The target is a bacterial protein of the GFA family, and the sequence used may represent a single domain of it. The site spreads across several strands and their adjoining loops, where a 64-residue minibinder meets it with two helices and a C-terminal tail.

Target sequence: MIRGACLCGAVRLRIEGPLPDPWACHCGQCRKQTGHHLASIEVPRACVAFEGLDAIGRYRASERAERGFCQTCGSTLYWRLDGCETIWIAMGLLDDIEGLHLTRHVHLADKGDYYDIPQTLGVGA

Starting binder sequence: GKMSPEDLEDARYEARRAATMFRRFLENNDLAQMSPERLRAVIEMMIRMLERALNGELPPGPDQ

Structure prediction before any mutation:
């Protein structure tokens, strides 16, 4: 079981399931929502339990997906495609997880020009 | 469609990542303590990851 919370603690979560390596999305929407990129992991929705649901804000930047954030502190929580049985949980919410590495970077066409991507394992095209 | 050598290498890499993730999951979890619904969801995710790797598809992750 892995636990996490937003900055203020109003939203809490638990994950009881497989934990893949995180991906970083560098698209414009993810950059505006987080202030940088969105590093997140895909997990089965059935394996995630949220507490503090009243504090969860939801925003639809597109017609196909929902972005969750904490209405109190602004922490990015999740991205979820409509009708999909998986959910992407923001990596920064989670307590330390040994053995996971940020190895894939996607949507690089919209990447900010103020940083480089490390050339360590698995920098994806 | 035949896969290019590069596509085959990507598929092998993704399959190894999936296997590593699920072996870690088995090591860290008691399956007898999991609900049938959660266990089914975990198995379905494994299948989906392998299918994406074989088809050269990205998961439906954060995007515009």

All structures and binding outcomes here are computational predictions, and none has been measured. Each mutant is built from and compared with the template, meaning the best design up to that point.

R48M+L58I changes the binder's Arg48, which grazes target Glu85 and Thr86 from the second helix, and Leu58, a tail residue resting on target Trp23. The pair is predicted to be neutral, and the template stays. Met48 lies against Thr86 and Ile58 keeps the Trp23 contact, while binder Pro62 loses target Cys25. Exchanging one branched hydrocarbon for another probably matters little beside this aromatic ring.

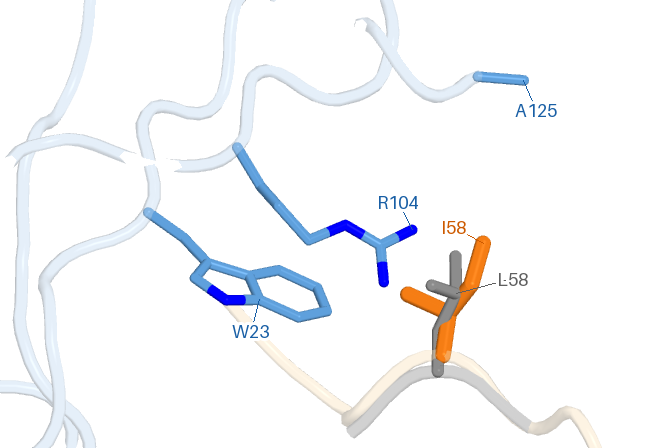
L58I with target Trp23, Arg104 and Ala125, showing the old side chain in gray, the new one in orange and target residues in blue. Dashes in these pictures mark polar contacts in a single prediction; some don't hold up in repeat predictions, and the text doesn't count them.

Y13W+E14I alters neighbors in the first helix: Tyr13 brushes target Thr103, and Glu14 forms a salt bridge with target Arg104. The mutant is predicted to impair binding and is set aside. Neither new side chain finds a steady partner, and binder Gln64 loses target Gln29 and Asp110. Giving up a charge pair for hydrophobic bulk that goes unused may be the cost, though the two replacements cannot be separated.

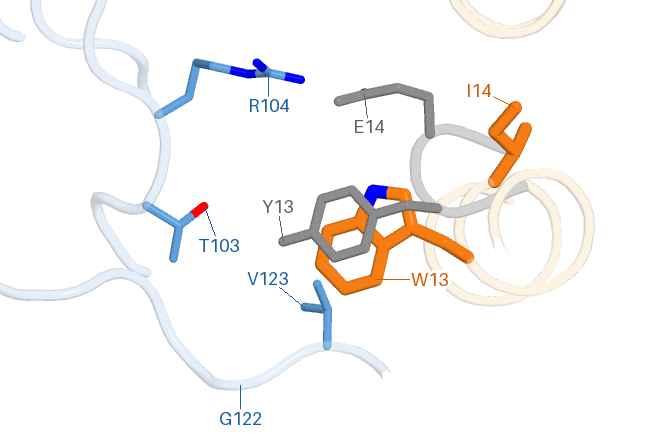
Y13W+E14I near target Thr103, Arg104, Gly122 and Val123.

In F22I+R38L, the outgoing Phe22 of the first helix touches target Pro18, while Arg38 of the second lies along target Glu16 and Cys47 and pairs with the glutamate's charge. Predicted binding is essentially unchanged, so neither replacement is kept. Ile22 has no steady contact, but Leu38 fits against target Glu16, Ala46 and Cys47. Binder Arg17 also gains a salt bridge to target Glu42 as Glu14 loses its own to Arg104, so gains and losses may cancel.

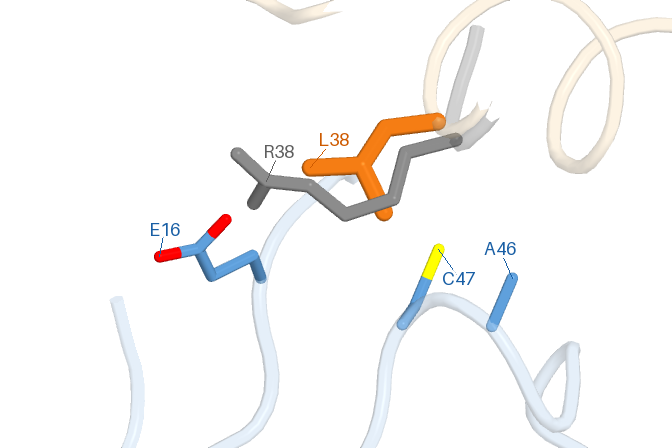
R38L beside target Glu16, Ala46 and Cys47.

R48K+D63S takes the lightly engaged Arg48 together with Asp63, a tail residue that touches target His107 and hydrogen-bonds through its backbone to target Arg67. This mutant is level with the template by the score and is not adopted. Lys48 only skims target Glu85. Ser63 retains both of the aspartate's contacts and adds a hydrogen bond to target Arg64, suggesting that the tail does not need an acid here.

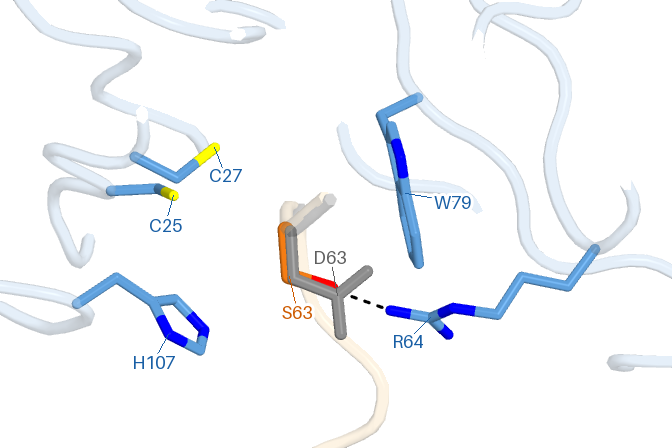
D63S among target Cys27, Arg64, Trp79 and His107.

R38Y+P62K removes Arg38's salt bridge to target Glu16 and the ring of Pro62, which nestles among target Cys25, Leu38, Trp79 and Trp88. The combination is predicted to diminish binding and is dropped. Tyr38 hydrogen-bonds to the Glu16 backbone and Lys62 still reaches the same pocket, but the pose shifts, and binder Pro60 and Asp63 lose their backbone bonds to target Trp88 and Arg67. Since leucine was tolerated at 38, suspicion falls on putting a flexible, charged chain into a largely hydrophobic pocket, although the tyrosine may contribute.

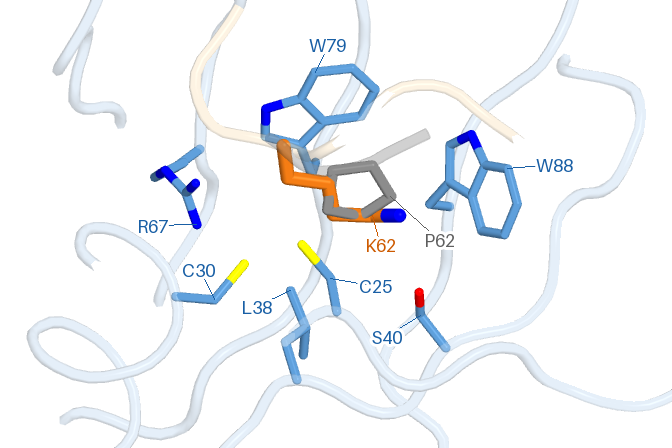
P62K with target Cys25, Leu38, Arg67, Trp79 and Trp88.

E14D+P59L shortens the acid paired with target Arg104 and replaces Pro59, which sits against target Trp23 and Trp88. The predicted effect is neutral, leaving the template as it is. Asp14 preserves the salt bridge, whereas Leu59 makes no lasting contact and binder Leu58 slips off Trp23. New interactions, including a salt bridge from binder Arg48 to target Glu42, may compensate.

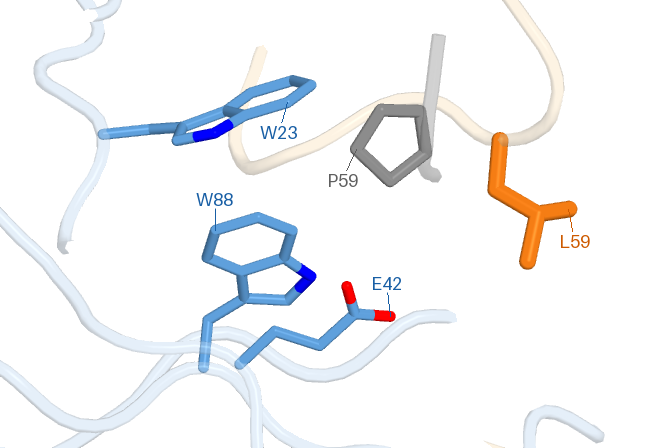
P59L near target Trp23, Glu42 and Trp88.

M45S+G61W shrinks one side chain and enlarges another. From the second helix, Met45 spans target Pro20, Glu42, Val43 and Pro44, while Gly61 in the tail only approaches target Trp79 and Trp88. The mutant is inferior by the score and goes no further. Trp61 contacts target Trp23, Cys25, Trp88 and Val106, but Ser45 reaches only Pro44. The added aromatic surface may not repay the loss of methionine's coverage, or the tail may need glycine's backbone freedom.

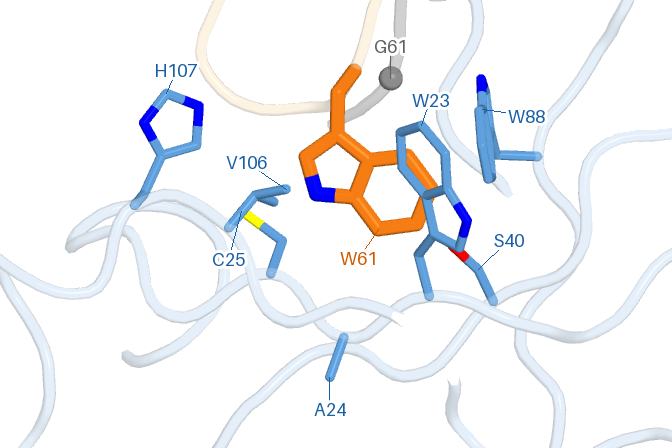
G61W among target Trp23, Cys25, Trp88 and Val106.

N28Y+M46I changes Asn28, in the loop after the first helix, and Met46, in the second helix, neither of which contacts the target steadily. The pair is predicted to boost binding greatly, and it becomes the template. The new side chains have no steady target contacts either. Elsewhere, binder Tyr13 settles against target Trp23 and Arg104, and Arg17 pairs with target Glu42, while Glu14 loses its salt bridge. The replacements may alter how the helices sit together, but direct contacts do not explain the gain, and neither can be credited alone.

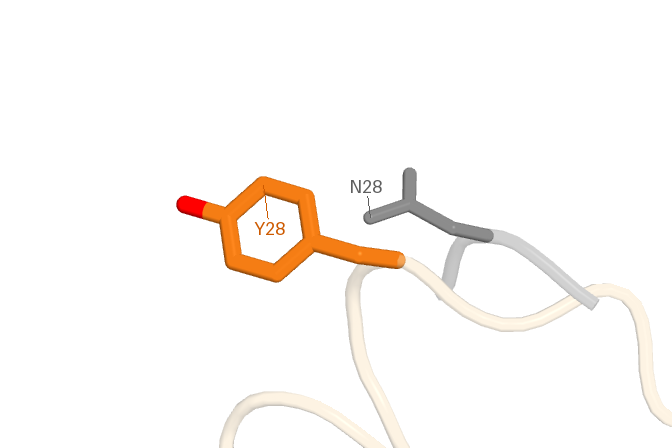
N28Y, with no target residue close enough to be drawn.

In this template, the first helix's Arg24 forms a salt bridge with target Asp21 and hydrogen-bonds to the backbones of target Leu19 and Gly99, while Gly61 skirts target Trp23, Trp79 and Trp88. R24K+G61R is predicted to be strongly deleterious and is discarded. Lys24 merely grazes target Glu98 and Gly99, Arg61 bonds to target His107, and the pose moves, taking binder Tyr13 off Trp23 and Arg104. Lysine keeps the charge but probably cannot bridge several acceptors as a guanidinium group does. A bulky residue at 61 may again share the blame.

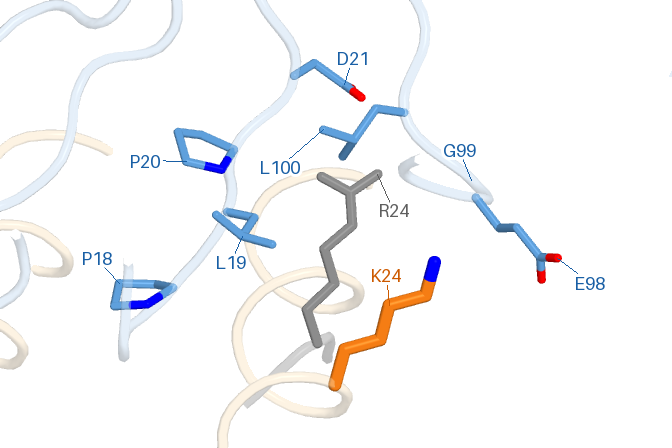
R24K with target Leu19, Asp21, Glu98 and Gly99.

M21L+D63G involves Met21, which covers target Pro18, Leu19 and Pro20 from the first helix, and Asp63, with its contacts to target Arg67 and His107. This mutant is predicted to improve binding and takes over as the template, carrying N28Y+M46I with it. Leu21 covers the same three residues, and Gly63 makes a backbone hydrogen bond to target Arg64 in place of the aspartate's contacts. Binder Tyr13 gains hydrogen bonds to target Trp23 and Thr103, and Arg17 comes to rest on Trp23. Leucine may suit the nonpolar patch with less flexibility, and glycine may let the tail settle differently, but their shares are unknown.

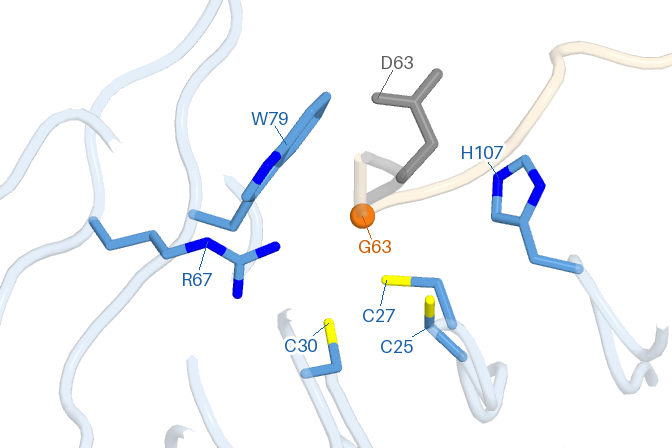
D63G near target Cys27, Arg67, Trp79 and His107.

L26R+M45L exchanges Leu26, a first-helix residue with no steady target partner, and Met45, which now spans target Glu42, Val43, Pro44 and Thr86. Predicted binding falls sharply, and the template is retained. Arg26 finds no partner, and Leu45 holds only Glu42 and Pro44. The binder's Tyr28 loses a hydrogen bond that it makes in the template to the backbone of target Met1, and Arg17 leaves target Trp23. As with serine, position 45 seems to miss methionine's reach, although a charge at 26 could also disturb the binder's fold.

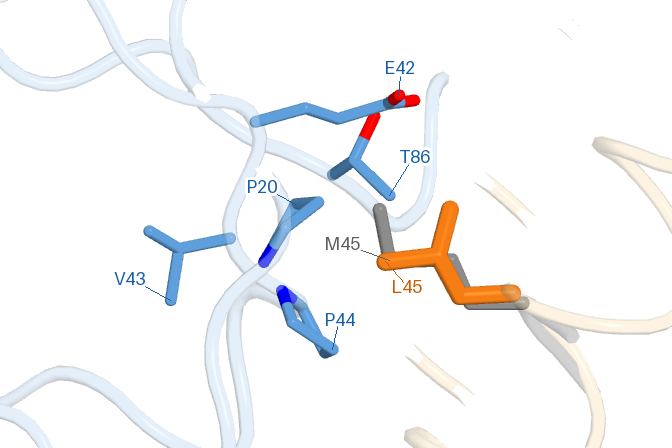
M45L with target Glu42, Val43, Pro44 and Thr86.

R16E+R17Q changes adjacent arginines in the first helix: Arg16 has no regular target contact, and Arg17 leans on target Trp23. The mutant is far inferior by the score and is rejected. Glu16 of the binder remains unengaged, Gln17 only brushes target Pro20, Asp21 and Thr103, and binder Leu58 loses target Arg104. Arginine's long, flat-ended cation suits a tryptophan ring, so its removal plausibly hurts. Losing positive charge near target Asp21 and Glu42 may add to the effect.

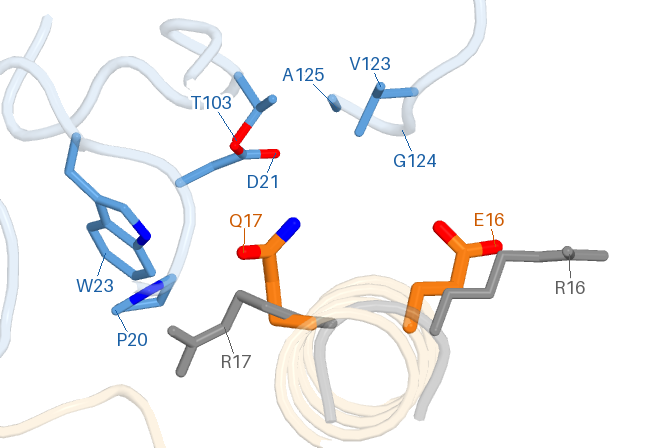
R16E+R17Q near target Pro20, Asp21, Trp23 and Thr103.

R12L+P62L pairs Arg12, which has no steady target contact in the first helix, with Pro62, now seated against target Trp79 and Trp88 and bonded through its backbone to target His107. It is predicted to diminish binding severely, so the template stands. Leu12 stays unengaged, while Leu62 keeps the proline's contacts and adds target Cys25. Farther away, binder Tyr13 and Tyr28 lose hydrogen bonds to target Trp23 and Met1. The local contacts do not account for the drop, which may reflect the loss of proline's rigidity or of a role for Arg12 within the binder.

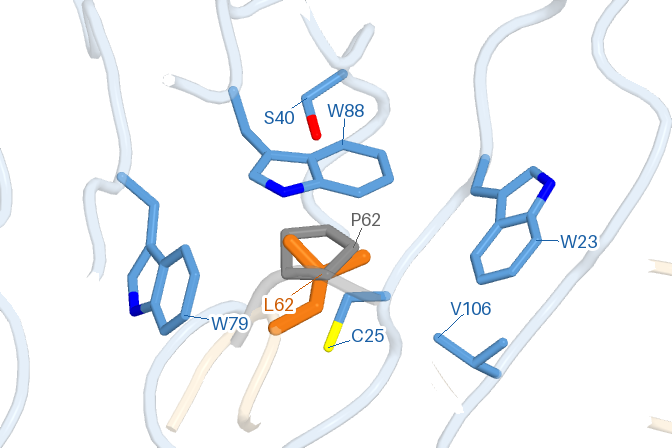
P62L among target Cys25, Trp79, Trp88 and Val106.

D10N+R17Q neutralizes Asp10, a first-helix residue without a steady target partner, and Arg17, which lies on target Trp23. These replacements are predicted to impair binding and are not carried forward. Asn10 hydrogen-bonds to target Arg104 and Gln17 to the backbone of target Asp21, but binder Tyr13 loses its bonds to Trp23 and Thr103. The new polar contacts apparently do not make up for the weakened hold around the tryptophan.

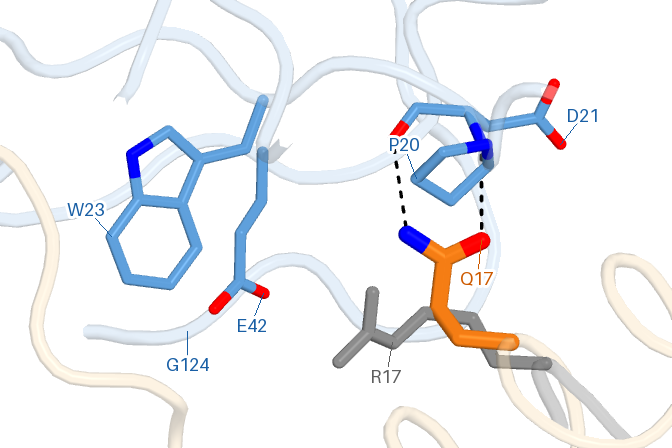
R17Q with target Pro20, Asp21, Trp23 and Glu42.

P59S+P62S replaces two tail prolines. Pro59 touches target Trp23 and has a backbone bond to target Arg104, while Pro62 engages target Trp79, Trp88 and His107. The mutant is predicted to be highly deleterious and is abandoned. It cannot be placed reliably on the target, so no new contacts can be assigned. Two serines probably leave the tail too flexible, with too little nonpolar surface for the tryptophans.

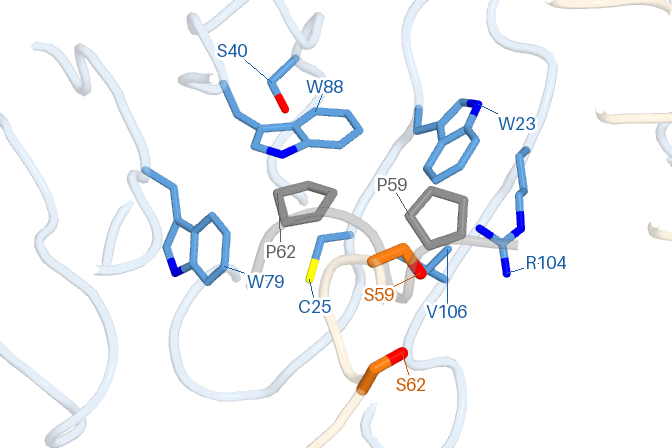
P59S+P62S laid onto the template's pose, with target Trp23, Trp79, Trp88 and Arg104.

R17Q+R48A acts on Arg17, against target Trp23, and Arg48, which in this template forms a salt bridge with target Glu85. Binding is predicted to weaken, and the template is unchanged. Gln17 only skims target Asp21, Ala48 has no steady contact, and binder Leu58 again leaves target Arg104. The lost salt bridge may count, but methionine and lysine were tolerated at 48 in the starting design, which makes position 17 the likelier cause.

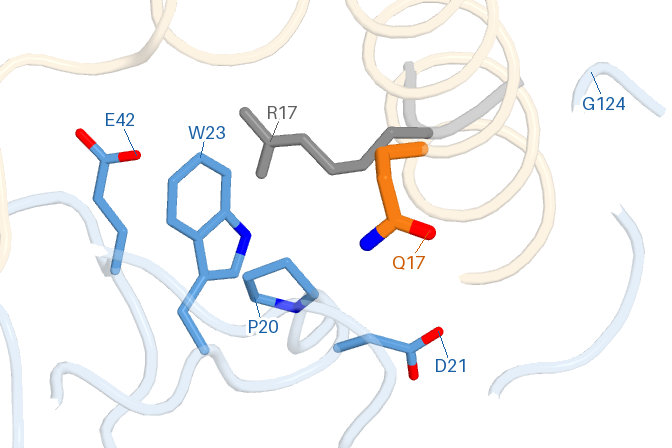
R17Q beside target Asp21, Trp23 and Glu42.

R17E+E37K reverses the charges of Arg17, the partner of target Trp23, and Glu37, which brushes target Ala46 from the second helix. The result is inferior by the score and is not kept. Lys37 remains as marginal as the glutamate was, whereas Glu17 gives up the tryptophan and sits close to the like charge of target Asp21. Repulsion may contribute, but neutral glutamine also fares poorly, so losing the arginine is the more consistent explanation.

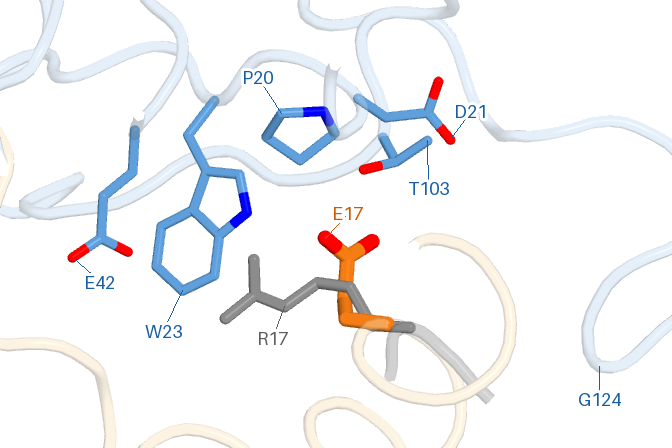
R17E near target Asp21, Trp23, Glu42 and Thr103.

R17Q+P36D combines removal of Arg17 from target Trp23 with replacement of Pro36, a second-helix residue lacking steady target contact. This pair is predicted to be deleterious, and the template holds. Asp36 makes no contact, Gln17 hardly reaches target Asp21, and binder Leu58 loses target Arg104. Position 17 is never changed alone, but the same direction with varied companions argues that arginine matters there.

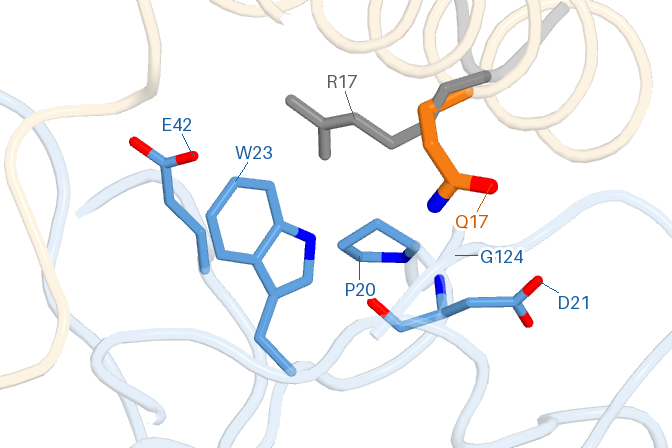
R17Q with target Pro20, Asp21 and Trp23.

Y13M+P60Y changes Tyr13, which hydrogen-bonds to target Trp23 and Thr103 while lying against Trp23 and Arg104, and Pro60, whose backbone bonds to target His107. The mutant is predicted to impair binding heavily and is set aside. Met13 only grazes Arg104, and Tyr60 makes glancing contact with target Trp23, Glu42 and Trp88. Binder Leu58 and Gln64 also lose packing against Arg104 and His107. Methionine offers neither tyrosine's ring nor its hydroxyl, and removing a proline may loosen the tail as well.

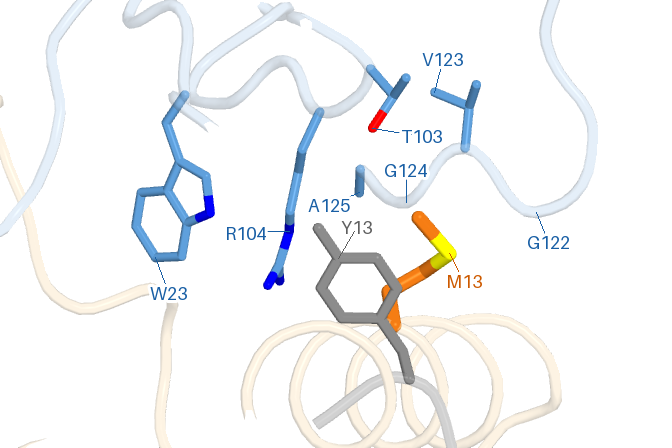
Y13M near target Trp23, Thr103 and Arg104.

The best design overall is the template carrying M21L+N28Y+M46I+D63G. It is predicted to bind far better than the starting design, and its interface is modelled with confidence.

Final binder sequence: GKMSPEDLEDARYEARRAATLFRRFLEYNDLAQMSPERLRAVIEMIIRMLERALNGELPPGPGQ

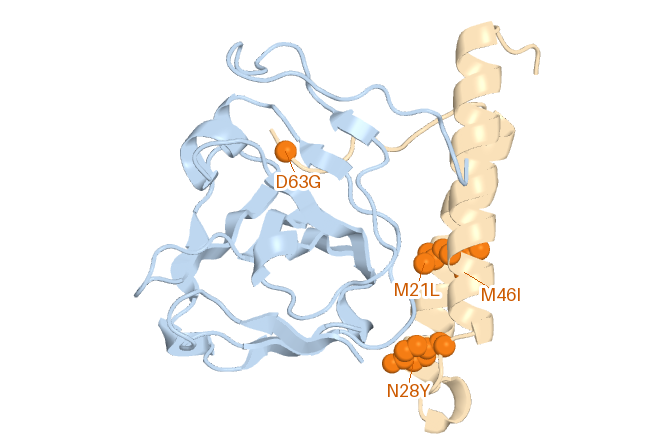
The whole final complex, with the target in pale blue, the binder in pale orange and the side chains that differ from the start as orange spheres.

The predictions favor a binder that holds several patches of this target at once, though every preference is inferred from paired replacements. Around target Trp23, Thr103 and Arg104, they favor a hydrogen-bonding aromatic, tyrosine, at binder position 13 and arginine at 17. The target stretch from Pro18 to Asp21 takes nonpolar cover from Leu21, Phe25 and Val42, with Arg24 supplying a salt bridge and a backbone bond. Tyr28, which arrived with Ile46 in the largest predicted gain, ends up against target Glu16 and Gly17 alongside Met34. In the second helix, position 45 favors a long, flexible, nonpolar chain across target Glu42 to Pro44 and Thr86, while 38 and 48 appear more tolerant, at least in the starting design.

Along target Trp23, Trp79, Trp88 and His107, the predictions favor a tail of prolines and glycines that combines ring packing with backbone hydrogen bonds, with Pro62 the best-supported anchor. They disfavor mutants that replace Tyr13, Arg17 or Pro62, put lysine at 24, shorten Met45 or add bulk at 61. Extra contacts at a replaced residue are no assurance of better predicted binding, so each replacement is best judged by what happens across the whole interface.